Mutating a nanobody against a Bilophila gp436 family protein

The target is a gp436 family protein from Bilophila: MAGVTVYATPDQLVALFGEDEMLTLAAGADGELDEARITAAIEWASSEADSYLSARYPTPISPVPPILTNVVGDIARYRLTGHNTLENEVILRRYEKAIEWLLRIAKGLADLPGQDAGGESGDGTDGVGITPGARDWT

The starting binder is a nanobody, numbered sequentially along its chain: EVQLVESGGGLVQAGGSLRLSCAASGSTSTPIISRWYRQAPGKQRELVASIELDGFTNYVDSVKGRFTISRDNAENTLYLQMNSLKPEDTAVYYCWDLRDGDDIDTYWGQGTQVTVSS

Predicted complex (target, then binder):
């Protein structure tokens, strides 16, 4: 199957949040984890992340930095609340912070770790932020 | 500067309906996240409903099926339609949003009182 690139896996969400919380959010009729629902939430969260990241980076992001996996995990958990009683402040607050972080990336106020934002780096260029060779000095 | 102003609150009998509005001024940006919160006397402020830029909505269980959040992006206005009101819905209702303006900022309205009499 030509893969939808995602930034997290169901196993990673269970590792981040624990099986008890994941069952509360996403148990199927048989009382087991509903991996289809979890996968759909991860795909939605990864697509939302890409909508911000594509402003500065080629998407999909590869290799996937761990912070992006954590951010996508928080967004996916938030999406899963739409089928259960909305979890309180922790899920909402983590979602807000995830969106704020993605917005900062999109605006150039932060950089995605280990990625080149499409500009030549000047090795800590003092306050200029551009490479000398990138400007067309005539 | 962005200002959020709620309106549409008031006194209503149980079983009645109200429509709250939250008009934004000072920016033409569309909010990324918009929410209604409420605070009843002596209680902590609680989430009531949220709506995302893509139209995804979420509600607390106590209002699900009775309240509907919506947004008119052309009018820069957030709404909360409240049906089948109960005395337990009595609170000050606040709108809140997260905007991508000059900075990434959140804004609160000043609140509108909703009182549901039995």
């Amino acid at each position: 199957m030509a893969g939808v690139t995602v930034y997290a896996t169901p196993d990673q969400l269970v590792a981040l949040f624990g099986e008890d919380e994941m069952l509360t959010l996403a148990a199927g009729a048989d009382g087991e984890l509903d991996e289809a629902r979890i996968t759909a939430a991860i795909e939605w969260a990864s697509s939302e992340a890409d909508s911000y990241l594509s402003a500065r980076y080629p998407t999909p992001i590869s290799p996937v930095p761990p912070i992006l996996t954590n951010v996508v995990g928080d967004i996916a958990r938030y999406r899963l609340t739409g089928h259960n009683t909305l979890e309180n402040e922790v899920i909402l607050r983590r979602y807000e912070k995830a969106i704020e972080w993605l917005l900062r990336i999109a605006k150039g106020l932060a950089d995605l770790p280990g990625q080149d934002a499409g500009g030549e780096s000047g090795d800590g260029t003092d306050g200029v932020g551009i490479t000398p060779g990138a400007r067309d000095w005539t | 500067e962005v200002q959020l102003v709620e309106s549409g609150g008031g006194l209503v009998q149980a079983g009645g309906s109200l429509r709250l509005s939250c008009a934004a001024s000072g920016s033409t940006s569309t909010p990324i996240i918009s929410r209604w919160y409420r605070q009843a006397p002596g209680k902590q402020r609680e989430l009531v409903a949220s709506i995302e830029l893509d139209g995804f909505t979420n509600y607390v269980d106590s209002v699900k099926g009775r309240f509907t959040i919506s947004r008119d992006n052309a009018e820069n206005t957030l709404y909360l339609q409240m049906n089948s009101l109960k005395p337990e819905d009595t609170a000050v209702y606040y709108c809140w949003d997260l905007r991508d303006g000059d900075d990434i900022d959140t804004y609160w309205g000043q609140g509108t009182q909703v009182t549901v009499s039995s």

All structures and binding changes here are computed rather than measured, and reflect how a structure prediction model rates each variant's interface.

Does R35H/F56L weaken the interaction? The binder's R35, in CDR1, forms a salt bridge with target E96, while its F56, in CDR2, rests against target Y78 and R79. Yes, the predicted interaction is weaker. The model cannot place this variant reliably, so there are no new contacts to read. Losing either the positive charge or the aromatic ring could be responsible.

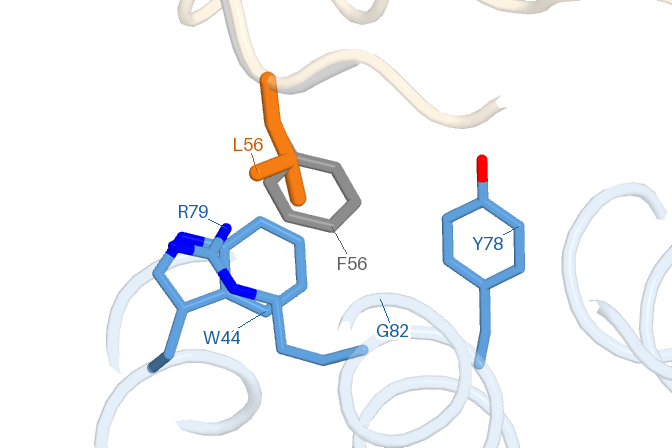
F56L is overlaid on the starting pose, with the old side chain gray, the new one orange, and target W44, Y78, R79 and G82 blue. Only one of the repeated predictions is pictured each time, with dashes for its possible hydrogen bonds; the text follows the consensus of the predictions, so the two can differ.

Is complex formation favored or disfavored by E52I/F56W/W96R? In CDR2, E52 hydrogen-bonds to target Y78 and Y95, and F56 lies on Y78 and R79. In CDR3, W96 touches target E96. It is disfavored in the prediction, and no dependable pose emerges. Isoleucine cannot make glutamate's hydrogen bonds, though the other mutations may matter as much.

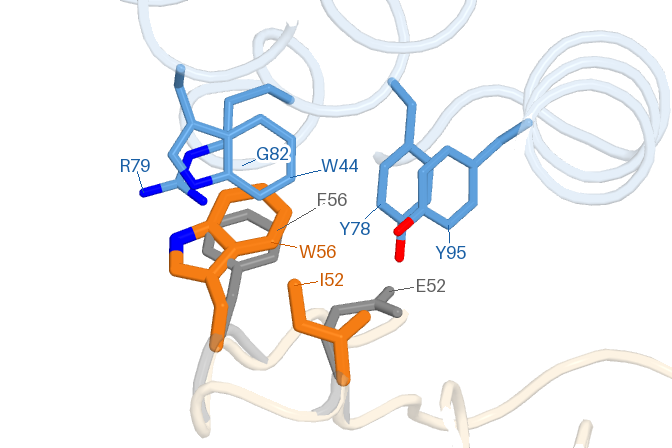
E52I and F56W are overlaid on the starting pose beside target Y78, R79 and Y95.

Can you make T57F/N58Q without losing binding? Both sit in CDR2, where T57 has no stable target contact and N58 leans on G82 and L86 in a target loop. Yes, binding is predicted to improve greatly, and this variant becomes the running best. F57 packs against target H83 and forms a backbone hydrogen bond to it. Q58 hydrogen-bonds to target Y78, T81 and the backbone of G82. A broad ring and a longer amide probably fit this loop more closely, but their contributions cannot be separated.

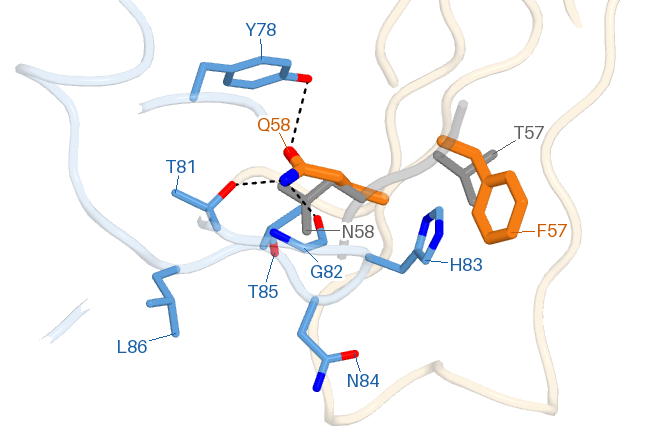
T57F and N58Q are shown with target Y78, T81, G82 and H83.

Is the E52D/Y59D variant going to bind worse? Binder E52 hydrogen-bonds to target Y78 and Y95, and Y59, also in CDR2, pairs its backbone with those of target H83 and T85. Yes, it is predicted to bind far worse. The shorter D52 keeps only the bond to Y95, and D59 merely grazes the loop, so two anchors appear to loosen at once.

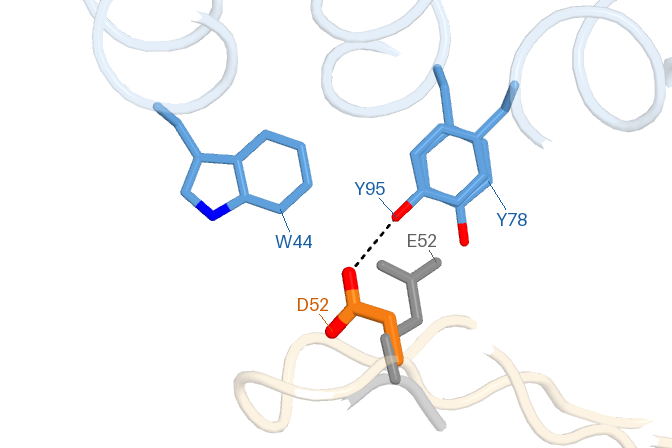
E52D is shown with target W44, Y78 and Y95.

Is Y59D/D105L a help, a hindrance or neither? Binder Y59 makes those backbone bonds to the target loop, while D105, in CDR3, has no regular partner. It is a predicted hindrance. D59 again loses the bonds. L105 settles against L103, R104 and K107 on a target helix, although the binder's neighboring I104 gives up target E100 and L103. The new packing apparently cannot make up for the losses.

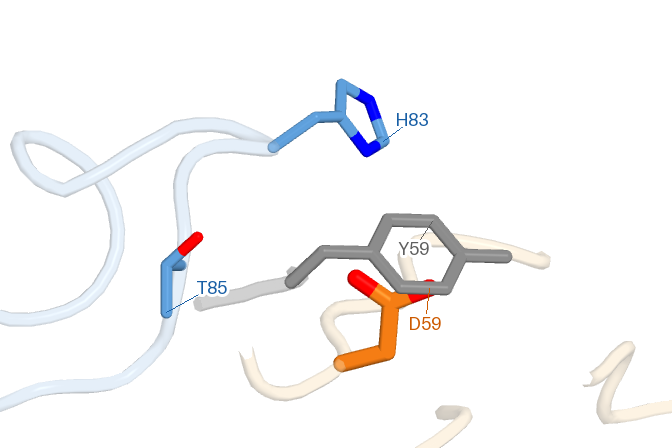
Y59D is shown with target H83 and T85.

Does Y59D alone, replacing the tyrosine whose backbone holds target H83 and T85, gain or lose affinity? It loses a great deal of predicted affinity. D59 makes no lasting contact, and binder Q58 loses its hydrogen bonds to target Y78 and T81. In this pose, the mutation seems to unsettle the adjoining stretch of CDR2. The milder drop in the previous variant suggests that D105L was compensating.

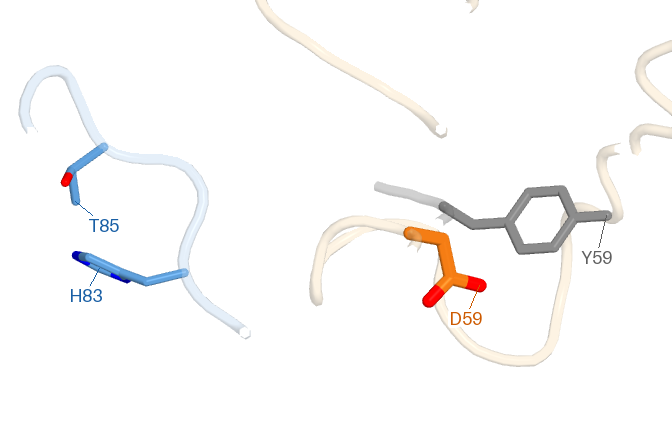
The single mutation Y59D is shown beside target H83 and T85.

Does E52D/L53K/D105L weaken the interaction? Binder E52 holds target Y78 and Y95, whereas neither L53 in CDR2 nor D105 consistently touches the target. No, the modelled interaction tightens, making this the running best. The pose shifts: D52 hydrogen-bonds to target Y78, K53 forms a salt bridge with target E48, and L105 lies against target L103, R104 and K107. The added charge pair plausibly helps, as might leucine meeting another leucine and the hydrocarbon stems of arginine and lysine. No single mutation can take the credit.

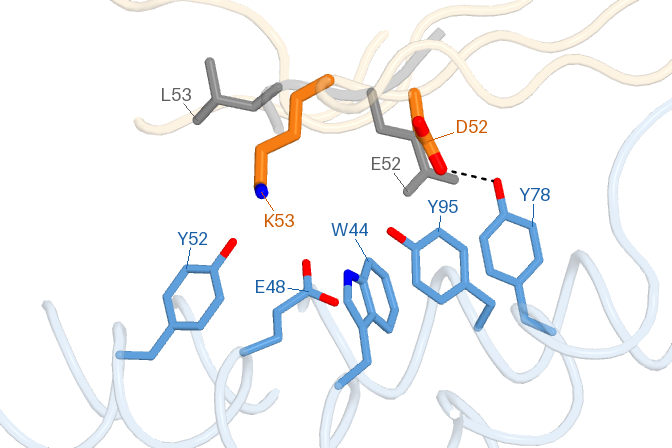
E52D and L53K are shown with target E48, Y52, Y78 and Y95.

Is complex formation favored or disfavored by D52Y, which replaces the binder aspartate bonded to target Y78? It is strongly disfavored in the model, which finds no convincing placement. A bulky, neutral ring probably fits poorly where a small carboxylate accepted a hydrogen bond.

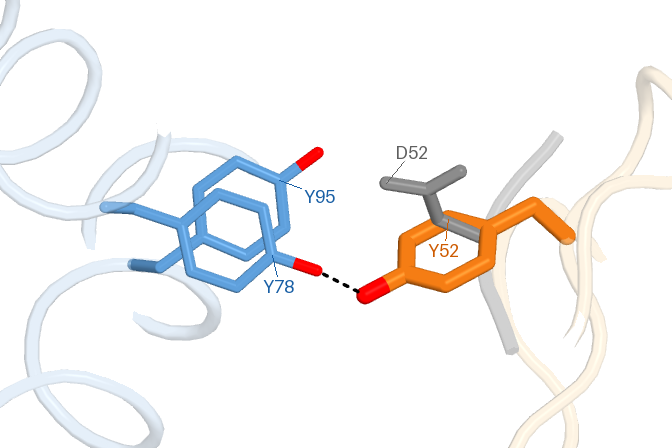
D52Y is shown with target Y78 and Y95.

Can you make F56L/L98F/D100E without losing binding? Binder F56 now covers target R79, G82 and H83. In CDR3, L98 touches target E100, and D100 contacts target L103 and forms a salt bridge with K107. No, binding is expected to fall sharply. L56 still reaches the loop and F98 adds target I99, but the new glutamate lacks the salt bridge, and binder Q58 loses its bond to target Y78. These polar losses may outweigh the gains, which include a salt bridge from binder D54 to target R79.

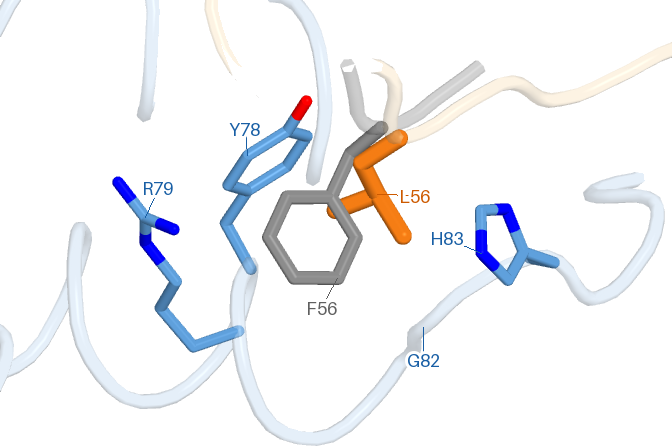
F56L is shown with target Y78, R79, G82 and H83.

Is I32T/I33E/Y59R going to bind worse? In CDR1, I32 sits against target Y52 and I99, and I33 against target Y95 and E96. Binder Y59 now only brushes target N84 and L86. Yes, predicted binding is much worse, and the pose is uncertain. One possible cause is that two hydrophobic contacts turn polar, with a negative charge introduced beside target E96.

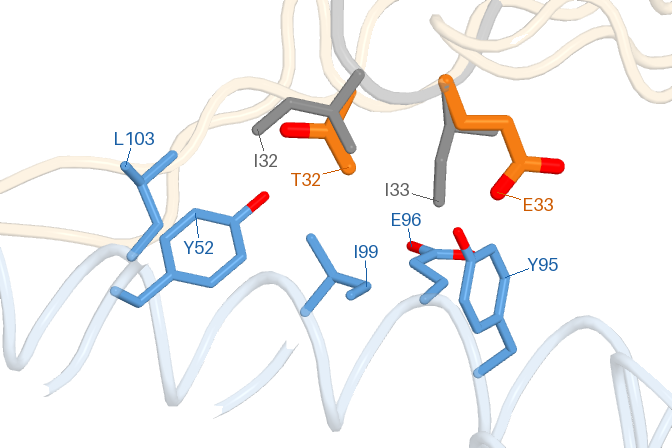
I32T and I33E are overlaid on the running best's pose near target Y52, Y95, E96 and I99.

Is D52G/L98G/G101R a help, a hindrance or neither? Binder D52 bonds to target Y78, L98 touches target E100, and the backbone of G101, in CDR3, bonds to target K107. The model rates it a major hindrance and gives no trustworthy pose. The glycines remove contacting side chains and add flexibility, while arginine may distort the turn at 101. Any of these could contribute.

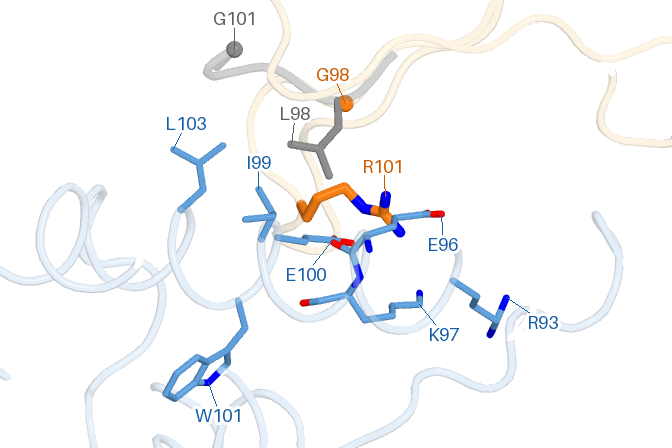
L98G and G101R are overlaid on the running best's pose near target I99, E100 and L103.

Does D100Y gain or lose affinity? The binder's aspartate lies against target L103 and K107 and pairs with the lysine's charge. It loses predicted affinity. Y100 keeps the contact with L103, but the salt bridge disappears, as does the bond from binder Q58 to target Y78. A negative charge seems more useful here than a large ring, and since glutamate also missed K107 earlier, length may matter too.

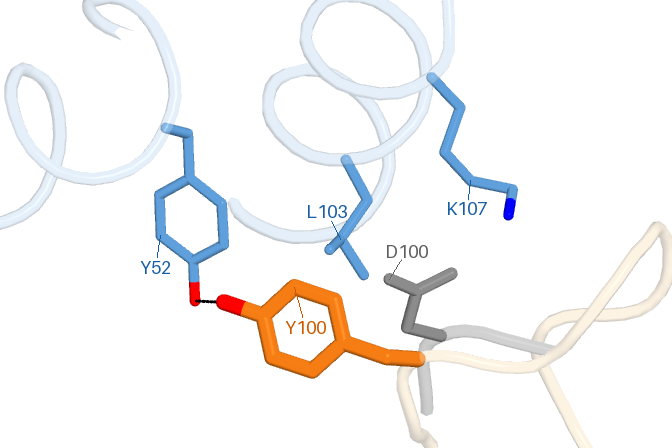
D100Y is shown with target Y52, L103 and K107.

Does D54E/F57W/L105K weaken the interaction? In CDR2, D54 sits near the like-charged target E48, and F57 engages target H83 and N84. Binder L105 rests on target L103, R104 and K107. Yes, the computed interaction is much weaker. W57 still holds H83, but E54 only skims target W44, and binder K53 loses its salt bridge to E48. K105 leaves its patch to binder I104, perhaps repelled by the two positive residues there.

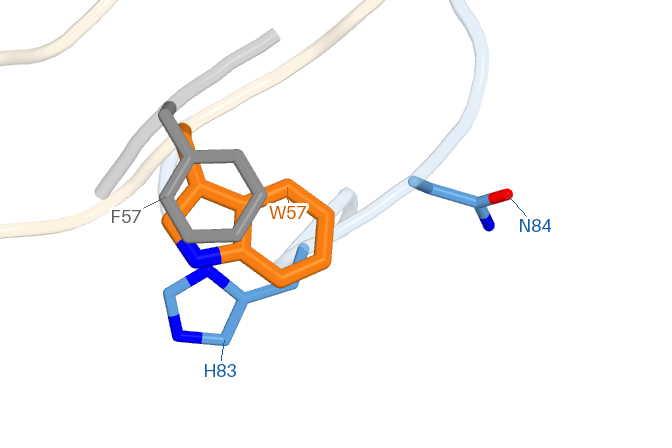
F57W is shown with target H83 and N84.

Is complex formation favored or disfavored by R35W/W96Y/L98R? Binder R35 forms the salt bridge to target E96 and a hydrogen bond to the backbone of target L92. Binder W96 and L98 touch target E96 and E100, respectively. It is heavily disfavored in the prediction, with no reliable pose to inspect. Replacing three residues that face one helix may disrupt both fit and charge pairing.

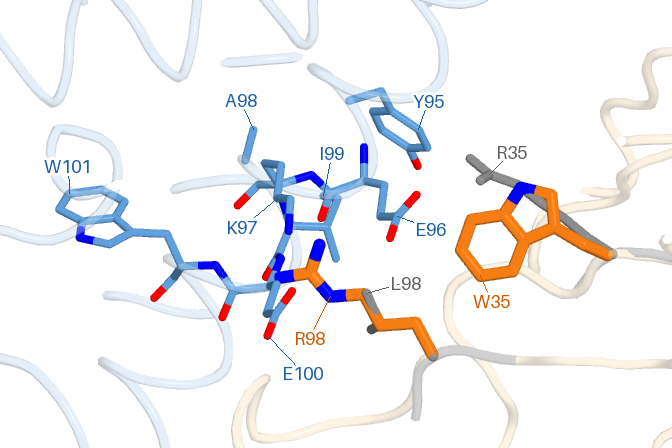
R35W and L98R are overlaid on the running best's pose near target Y95, E96, I99 and E100.

Is R35M, which changes only the arginine holding target E96 and L92, a help, a hindrance or neither? It is a large predicted hindrance. Methionine still touches both residues but makes neither the salt bridge nor the hydrogen bond, and binder I32 and Q58 lose contacts too. Arginine's charged tip therefore appears to matter beyond the space it fills.

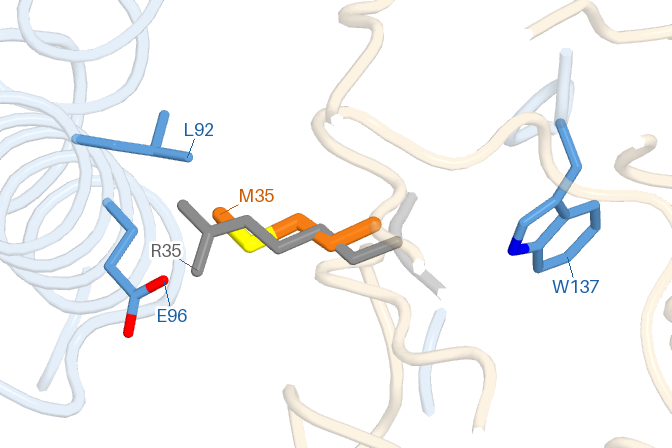
R35M is shown with target L92 and E96.

Does Y59D gain or lose affinity in the running best, where binder Y59 only lightly touches target N84 and L86? It gains predicted affinity and is kept. D59 pairs its backbone with those of N84 and L86, and both hydrogen-bonds to and packs against target T85. Earlier, the same mutation cost existing backbone bonds. In the shifted pose, tyrosine has little to lose, and a small polar residue can apparently nestle against the loop.

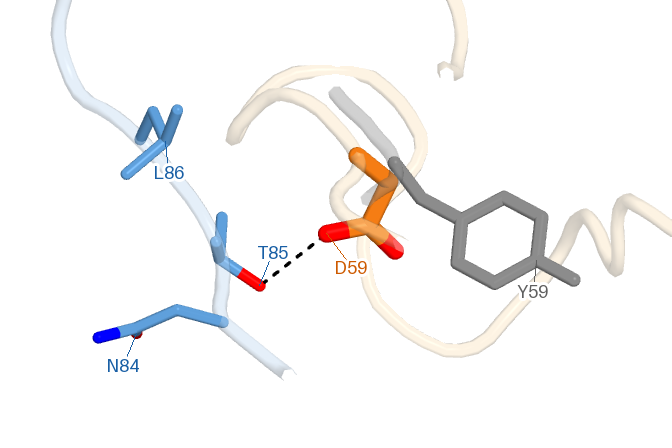
Y59D is shown with target N84, T85 and L86.

That variant is the best overall. It carries E52D/L53K/T57F/N58Q/Y59D/D105L, has a confidently modelled interface and is predicted to bind far better than the starting nanobody.

Its sequence is: EVQLVESGGGLVQAGGSLRLSCAASGSTSTPIISRWYRQAPGKQRELVASIDKDGFFQDVDSVKGRFTISRDNAENTLYLQMNSLKPEDTAVYYCWDLRDGDDILTYWGQGTQVTVSS

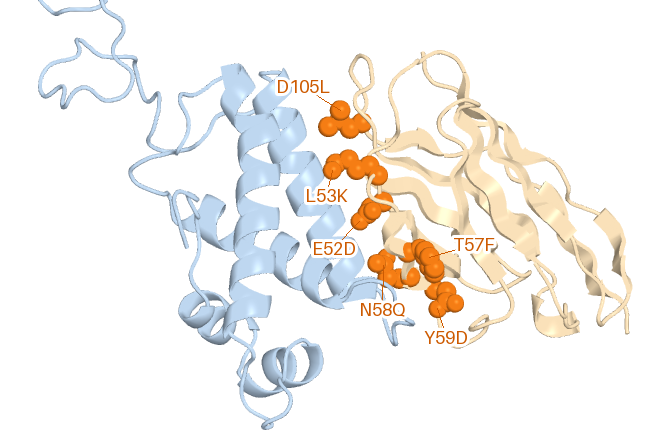
The final complex shows the target in pale blue and the binder in pale orange, with mutated side chains as orange spheres.

Along this target's helices, the predictions favor complementary charges: binder R35 against target E96, D100 against target K107, and K53 against target E48. Single mutations support the first two, while K53 arrives as part of a group. Hydrophobic binder residues I32, I33, W96, L98 and L105 supply the surrounding packing.

At target Y78 and the loop from G82 to L86, the predictions favor a CDR2 with an acidic residue at 52, phenylalanines at 56 and 57, and glutamine at 58, whose bond to Y78 disappears in several weaker variants. Aspartate at binder position 59 is favored only once E52D/L53K/D105L is in place, so a rejected mutation can deserve another try after the pose moves. The predictions argue against removing the binder's charge at 35 or 100, placing a bulky ring at 52 and, less certainly, making 32, 33 or 105 polar.